# An antibody Fv against a charged helix of a DUF3303 protein

A surface crowded with charged side chains poses a chemical problem: a binder must replace the water around them with suitable partners while finding enough nonpolar surface to pack against. The target here was a DUF3303 domain-containing protein from the Rhizobium/Agrobacterium group. All structures and binding effects below were predicted by computation, and none was measured.

Target sequence: MPGTFATLYIFAFDLDDRDQAVQAFAPRVAASKAAAIEEARHLEGRHAGVVVWRREGDPVVGEEGEPEVVFSVGRVGDFA

Starting heavy and light variable domains: VH: QVQLQQSAAELARPGASVKMSCKASGYTFATFEMHWIKQRPGQGLEWIGYIVPKYGIIEYNQKFRDKTTLTADKSSSTAYMQLSSLTSEDSAVYYCARGDYLIRAIDYWGQGTLVTVSA VL: QAVVTQESALTTSPGETVTLTCRSSTGAVTTGNYANWVQEKPDHLFTGLIGGTSNRVPGVPARFSGSLIGDKAALTITGAQTEDEAIYFCALQYGGPTVFGGGTKLTVL

Here is the predicted structure of the unmutated complex.
Amino acid sequence: MPGTFATLYIFAFDLDDRDQAVQAFAPRVAASKAAAIEEARHLEGRHAGVVVWRREGDPVVGEEGEPEVVFSVGRVGDFA
Amino acid sequence: QVQLQQSAAELARPGASVKMSCKASGYTFATFEMHWIKQRPGQGLEWIGYIVPKYGIIEYNQKFRDKTTLTADKSSSTAYMQLSSLTSEDSAVYYCARGDYLIRAIDYWGQGTLVTVSA
Amino acid sequence: QAVVTQESALTTSPGETVTLTCRSSTGAVTTGNYANWVQEKPDHLFTGLIGGTSNRVPGVPARFSGSLIGDKAALTITGAQTEDEAIYFCALQYGGPTVFGGGTKLTVL
Repeated sequence: MPGTFATLYIFAFDLDDRDQAVQAFAPRVAASKAAAIEEARHLEGRHAGVVVWRREGDPVVGEEGEPEVVFSVGRVGDFA
Repeated sequence: QVQLQQSAAELARPGASVKMSCKASGYTFATFEMHWIKQRPGQGLEWIGYIVPKYGIIEYNQKFRDKTTLTADKSSSTAYMQLSSLTSEDSAVYYCARGDYLIRAIDYWGQGTLVTVSA
Repeated sequence: QAVVTQESALTTSPGETVTLTCRSSTGAVTTGNYANWVQEKPDHLFTGLIGGTSNRVPGVPARFSGSLIGDKAALTITGAQTEDEAIYFCALQYGGPTVFGGGTKLTVL
């Protein structure tokens, strides 16, 4: 799509002392959907939950759309 | 043939650091996990962590997070583990082992690197 | 931390079927623990046999199989051979860490 970019983020979540899913680290950025899913599968099983989402951005305007979840497993916390 | 060739035995003093290597051949090094495992007599095997060189994914067992540093050099197909602030409890054989995330297996193991920490 | 428990020793004979088990202190072992089985032969010769509960590593003889039996992971050797005499470790993944059992010494007489 002319004038926009899609960014793939990988989130991992661990459970805190109150059994709530919180981010384990700052989101990873991936080069493609296939790469993001491959990274997520390496992380799967090591964290309570893993999510891949994409967000389209417009660098001219600086706006970001709502994230689209493209992969999700386990206990997922707030990422939007 | 998948082979993991580990560096020679290390003799070190308490408080020092050692860095060992694991050279991989016979597969696409960058895309597989490289795990590290500690074996002490009578204590069995302890998992240290893994690295995925292509993505820079590194996961540590929290027990070893402050003790170990995992790195990889894709151009030489070599993974490294550094042990810091050595004590007698770090005396062990350390293995690298390849992980295949498609079948969830730790399949090929190196021959081990013996670390001896003594005054 | 979770404790992974294995039989300390088992004895079998050539041609017999033997099953090694792997128990978790946290409850029933599930496929989410990605059970691994690893063989150690003398002089620290380690070979992966099974991962993800039941996935045989390519090149591992078909007599080795992995499964869940009741609450435990299991390694079954169907038609044991003398070269199968070794120490067998299981490993279970618990979110963050992988935890190894203490190993089972299998003797083939």

Numbering runs sequentially along each chain rather than following an antibody scheme. The site centered on a target helix carrying Glu38, Glu39, Arg41, His42, Leu43, Glu44, Gly45 and Arg46, followed by His47. The heavy chain covered much of this helix, and light CDR3 met its end. Each step edited the reference, meaning the best design so far, and was compared with it.

## Around the helix

Step 1 combined heavy Tyr55His, heavy Tyr101Arg and light Gly96Trp, and came out far behind in the prediction. Heavy Tyr55, in CDR2, had packed on target Ala35, Glu38 and Glu39, hydrogen-bonding to Glu38 and, through its backbone, to Arg28. Heavy Tyr101, in CDR3, had rested on target Glu38, Arg41 and His42, while the light Gly96 backbone bonded to target Arg46. The variant could not be placed reliably, and the blame could not be divided.

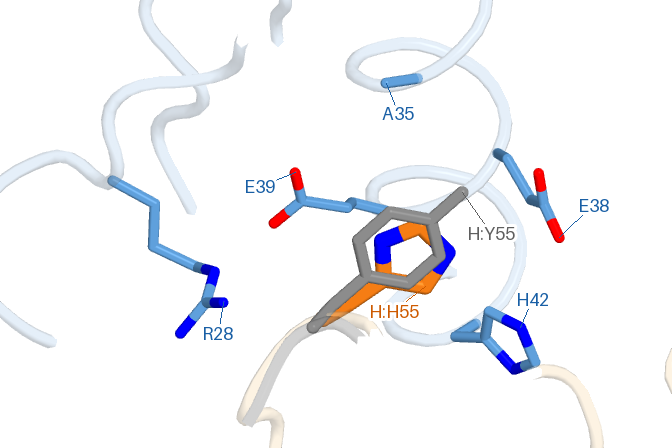
Heavy Tyr55His overlaid on the reference pose near target Arg28, Ala35, Glu38, Glu39 and His42, with the old side chain gray, the new one orange and target residues blue. In every panel, a dashed line is a polar contact in that particular model; some don't hold up in repeat predictions, and the text doesn't count them.

Step 2, heavy Val52Pro alone, also fell far behind. This CDR2 valine had packed on target His42, and no dependable pose remained without it. Proline restricts the backbone and lacks an amide hydrogen, so it may have distorted the loop as well as altering that contact.

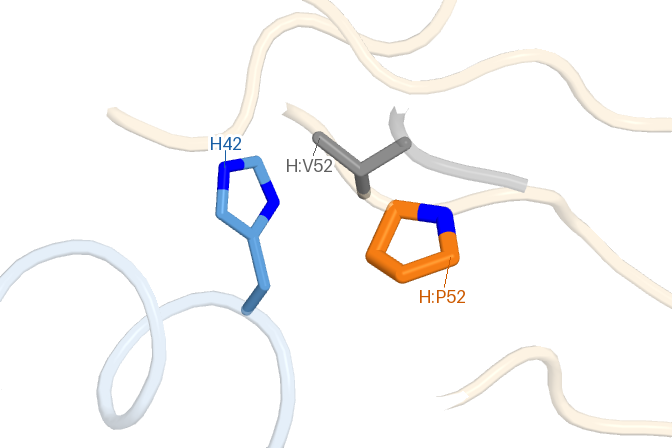
Heavy Val52Pro overlaid on the reference pose beside target His42.

In step 3, heavy Tyr101Lys with light Gly95Leu trailed by a wide margin, leaving the binding mode uncertain. Light Gly95, in CDR3, had only grazed target Gly45, Arg46 and His47. Lysine exchanged a flat ring for a flexible positive chain near target Arg41, a plausible liability, though the leucine may have contributed.

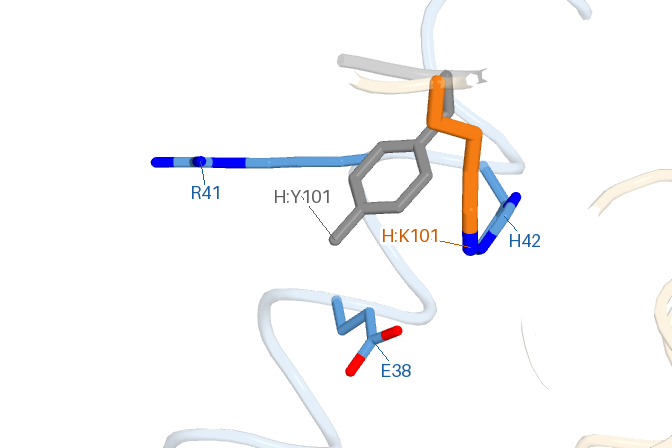
Heavy Tyr101Lys on the reference pose, with target Glu38, Arg41 and His42.

Step 4 paired heavy Glu33His with heavy Tyr55Asn, and the prediction put it far behind. Heavy Glu33, in CDR1, had packed against and hydrogen-bonded to target His42. Histidine removed its negative charge, and asparagine lacked the tyrosine's reach along the helix. Either could explain why no convincing complex emerged.

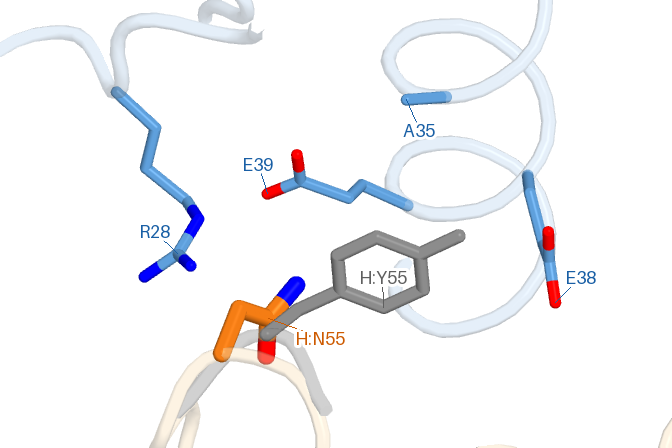
Heavy Tyr55Asn on the reference pose, with target Arg28, Ala35, Glu38 and Glu39.

Heavy Tyr101Lys returned in step 5, now with light Tyr34Leu, and again landed far behind without a trustworthy pose. Light Tyr34, in CDR1, had merely brushed target Glu44 and Gly45. Suspicion therefore fell on losing the heavy Tyr101 ring, although that edit was never tested alone.

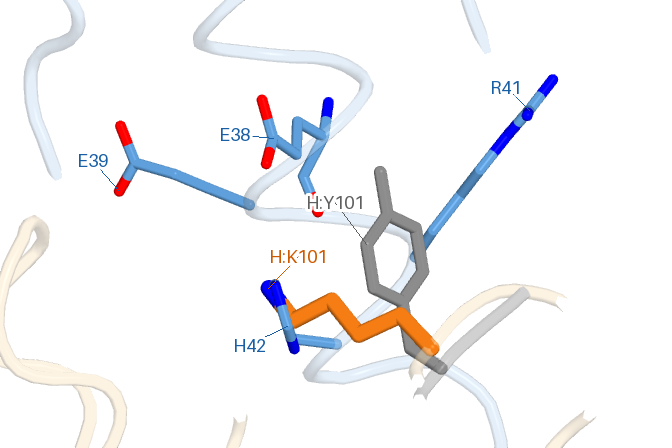
Heavy Tyr101Lys overlaid near target Glu38, Glu39, Arg41 and His42 in the reference pose.

Step 6 made heavy Gly56Tyr and heavy Arg104Glu, with a large predicted loss. Heavy Gly56 had scarcely reached target Arg28, but heavy Arg104, in CDR3, had formed a salt bridge with target Glu44 and a hydrogen bond to the Arg41 backbone. Glutamate would be expected to repel Glu44, though the unreliable pose left this unconfirmed.

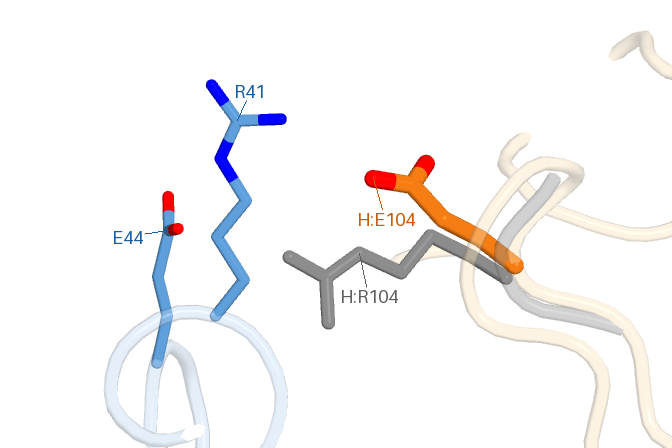
Heavy Arg104Glu on the reference pose, with target Arg41 and Glu44.

## Light CDR3

Step 7, light Tyr94Gly, came out ahead in the prediction and became the reference. The tyrosine had made no steady target contact, and glycine only grazed target Gly45. Hydrogen bonds were actually lost, from light Gln93 to the target Gly45 backbone and from the light Gly96 backbone to the target Arg46 side chain. The contacts did not explain the gain; glycine may have let the loop settle more comfortably.

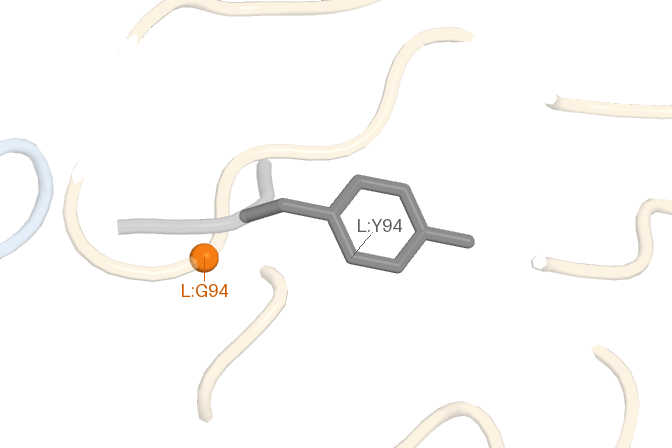
Light Tyr94Gly, with no target residue close enough to draw.

## The heavy-chain loops

In step 8, heavy Val52His and heavy Glu59Thr finished far behind. Heavy Glu59, in CDR2, had packed on target Leu43 and His47 and hydrogen-bonded to His47. Threonine may have been too short to do so, while histidine, like proline earlier, may have fitted poorly in the valine's place against target His42. No reliable pose was available to distinguish these possibilities.

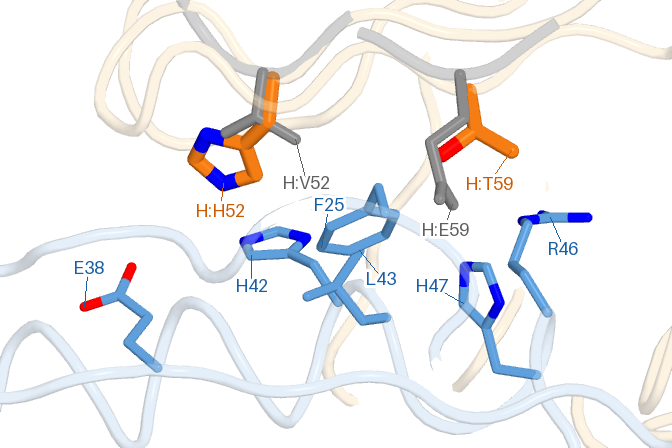
Heavy Glu59Thr and Val52His on the reference pose, with target Phe25, Glu38, His42, Leu43, Arg46 and His47.

Step 9, heavy Tyr50Thr with heavy Lys54Phe, also dropped far behind and could not be positioned with confidence. Heavy Tyr50 had packed on target Arg46 and hydrogen-bonded to the His42 backbone, whereas heavy Lys54 lay just within reach of target Glu38. The pair removed both a broad ring beside an arginine and a positive charge near an acid.

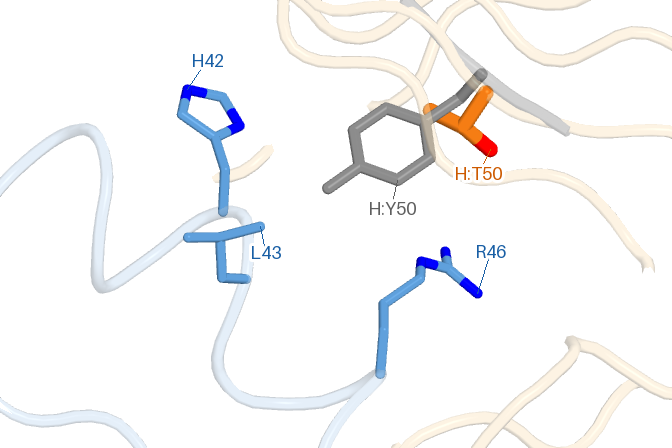
Heavy Tyr50Thr on the reference pose, with target His42, Leu43 and Arg46.

Heavy Ala105Met, in step 10, came out behind. Neither residue made steady contact with the target, so the interface offered no explanation. The longer side chain may have crowded heavy CDR3 internally.

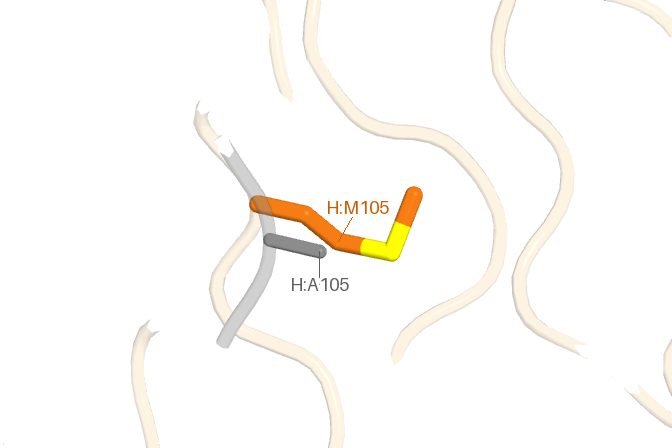
Heavy Ala105Met, with no target residue near enough to show.

Step 11 introduced heavy Thr31Asp and heavy Ile57Leu, moved ahead in the prediction, and became the reference. Heavy Thr31 had skimmed target Glu38 and His42, and aspartate made no steady contact. Heavy Ile57 had packed on target Glu39 and His42; leucine reached Arg28, His42 and Leu43 instead. Light Gln93 lost its hydrogen bond to target Arg46. Trading an acidic neighbor for nonpolar Leu43 plausibly suited a hydrocarbon side chain, but neither edit was isolated.

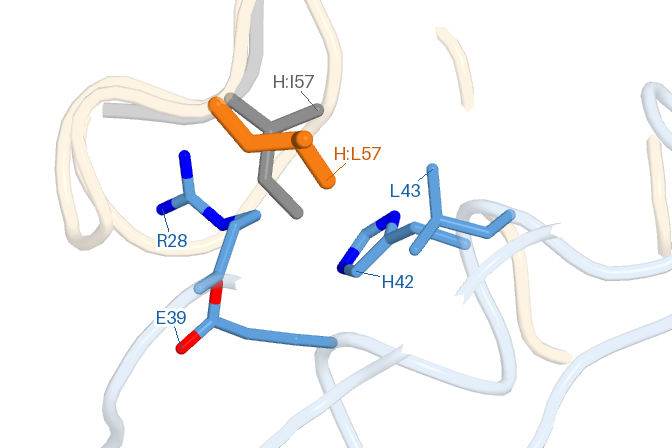
Heavy Ile57Leu among target Arg28, Glu39, His42 and Leu43.

## The flanks of the site

Step 12, heavy Gly56Asn with light Gly95Ser, came out about level, and the reference stayed. Asparagine, like glycine, hardly reached target Arg28. Light Gly95 had by now formed a backbone hydrogen bond with target Gly45; serine instead packed on target His47 and Ala48. Light Gly94 gained backbone bonds with target Gly45 and Arg46, and light Gln93 recovered its bond to Arg46. These additions brought no net predicted benefit.

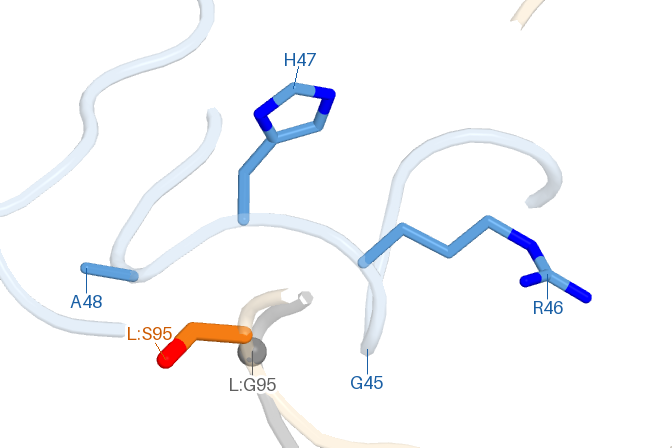
Light Gly95Ser beside target Gly45, Arg46, His47 and Ala48.

Step 13 combined heavy Leu57Ile, heavy Gly99Ala and light Gly95Val, and fell behind. Isoleucine returned to target Glu39 and His42, giving up Arg28 and Leu43. Heavy position 99 had no steady contact either way. Light Val95 lost the backbone bond to target Gly45, which light Gly94 picked up, and heavy Tyr55 gained packing on target His42. The result was consistent with a preference for leucine at heavy 57, without proving it.

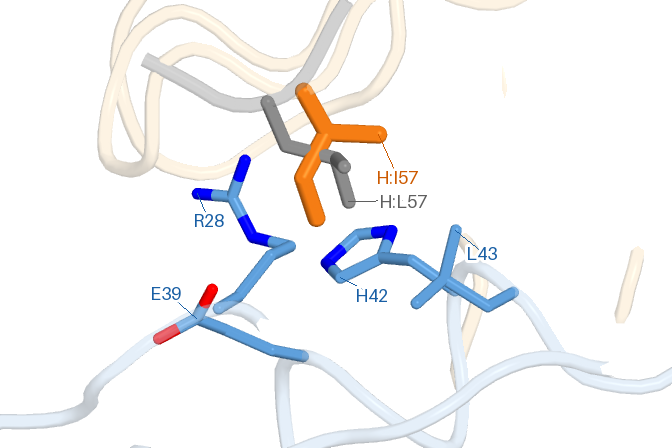
Heavy Leu57Ile with target Arg28, Glu39, His42 and Leu43.

## Around target Arg46 and His47

Step 14 brought heavy His35Asp, heavy Tyr50Trp and light Gly95Trp together; the prediction placed it ahead, and it became the reference. Heavy His35, in CDR1, had only skirted target Arg46, whereas aspartate formed a salt bridge with it, as did heavy Glu33. Heavy Trp50 gave up the tyrosine's hydrogen bond but packed across target His42, Leu43 and Arg46. The backbone bond at light 95 moved from target Gly45 to Arg46.

Elsewhere, heavy Arg104 gained packing on target Gly45 and light Tyr34 on target Glu44. Heavy Trp47, Leu57 and Glu59 lost packing on target Arg46, His42 and Leu43, respectively. Acids and a broad aromatic face suit an arginine well and probably helped, though no edit could be credited separately.

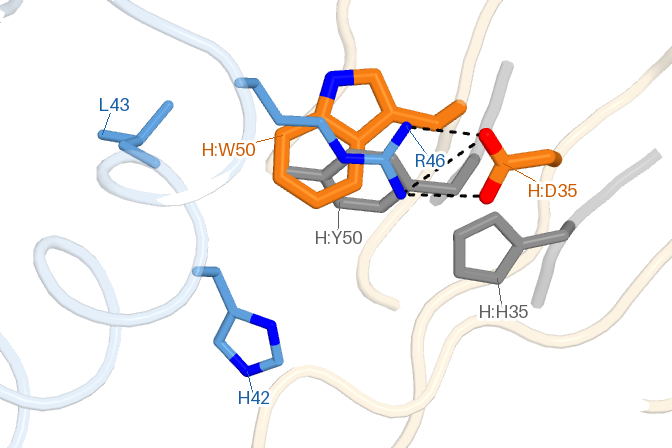
Heavy Tyr50Trp and His35Asp with target His42, Leu43 and Arg46.

Step 15, heavy Glu59Leu alone, came out far behind. Glutamate had packed on target Phe25 and His47 and hydrogen-bonded to His47; leucine, unable to make that side-chain bond, packed on Arg46 instead. Heavy Glu33 lost its salt bridge to Arg46 and heavy Trp50 its packing on target Leu43. New contacts, including heavy Trp47 on target Arg46, did not compensate. Together with the earlier threonine, this suggested that the position needed both reach and a polar tip.

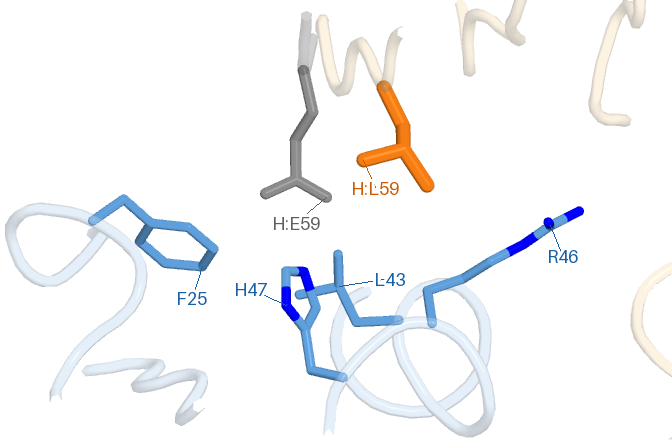
Heavy Glu59Leu with target Phe25, Leu43, Arg46 and His47.

In step 16, heavy Arg104Gln, light Gly94Tyr and light Trp95Val ended far behind in the prediction. Glutamine held none of the arginine's contacts with target Arg41, Glu44 and Gly45. Light Gly94 had made backbone bonds with target Arg46 and Ala48, but tyrosine only grazed Gly45 and Arg46. Light Val95 packed on target Arg46 and His47 in place of a backbone bond. Heavy Glu33 and Asp35 both lost their salt bridges to Arg46, so the polar network appeared to have loosened broadly despite some new packing.

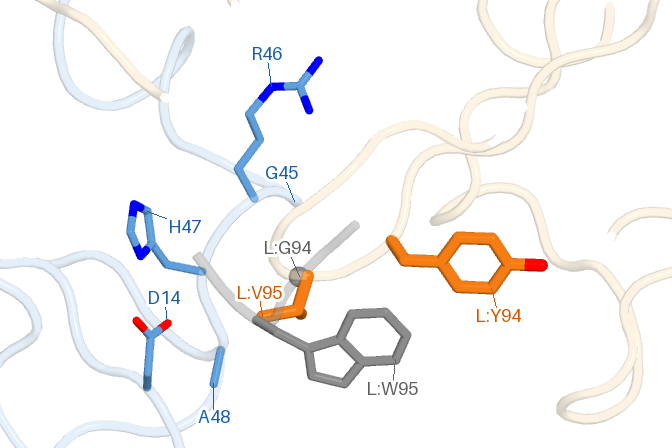
Light Trp95Val and Gly94Tyr with target Asp14, Gly45, Arg46, His47 and Ala48.

## What the site asks of a binder

The best design was that of step 14, far ahead of the start in the prediction and with a confidently modelled interface. It carried heavy Thr31Asp, His35Asp, Tyr50Trp and Ile57Leu, plus light Tyr94Gly and Gly95Trp.

Final sequences: VH: QVQLQQSAAELARPGASVKMSCKASGYTFADFEMDWIKQRPGQGLEWIGWIVPKYGLIEYNQKFRDKTTLTADKSSSTAYMQLSSLTSEDSAVYYCARGDYLIRAIDYWGQGTLVTVSA VL: QAVVTQESALTTSPGETVTLTCRSSTGAVTTGNYANWVQEKPDHLFTGLIGGTSNRVPGVPARFSGSLIGDKAALTITGAQTEDEAIYFCALQGWGPTVFGGGTKLTVL

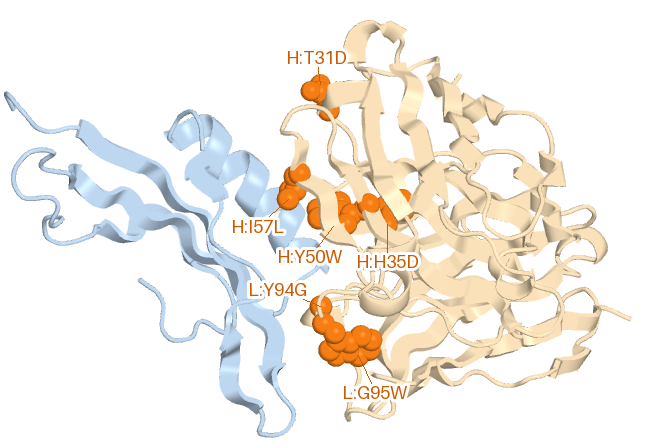
The whole final complex, with the target pale blue, the binder pale orange and side chains that differ from the start as orange spheres.

The predictions favored surrounding target Arg46 with acids at heavy 33 and 35, a large aromatic ring at heavy 50, and backbone hydrogen bonds from light 94 to 96. Glycine was preferred at light 94, while light Trp95 bonded through its backbone, leaving the value of its ring uncertain.

Along the helix, the favored design kept heavy Val52 against target His42, tyrosines at heavy 55 and 101 for broad packing, and heavy Leu57 against target Arg28 and Leu43. Heavy Arg104 and Lys54 supplied positive partners for target Glu44 and Glu38, and heavy Glu59 hydrogen-bonded to target His47.

The clearest things to avoid, each predicted from a single edit, were proline at heavy 52, leucine at heavy 59, methionine at heavy 105 and tyrosine at light 94. Combined edits also argued, less directly, against replacing the tyrosines at heavy 55 and 101 or removing the positive charge at heavy 104.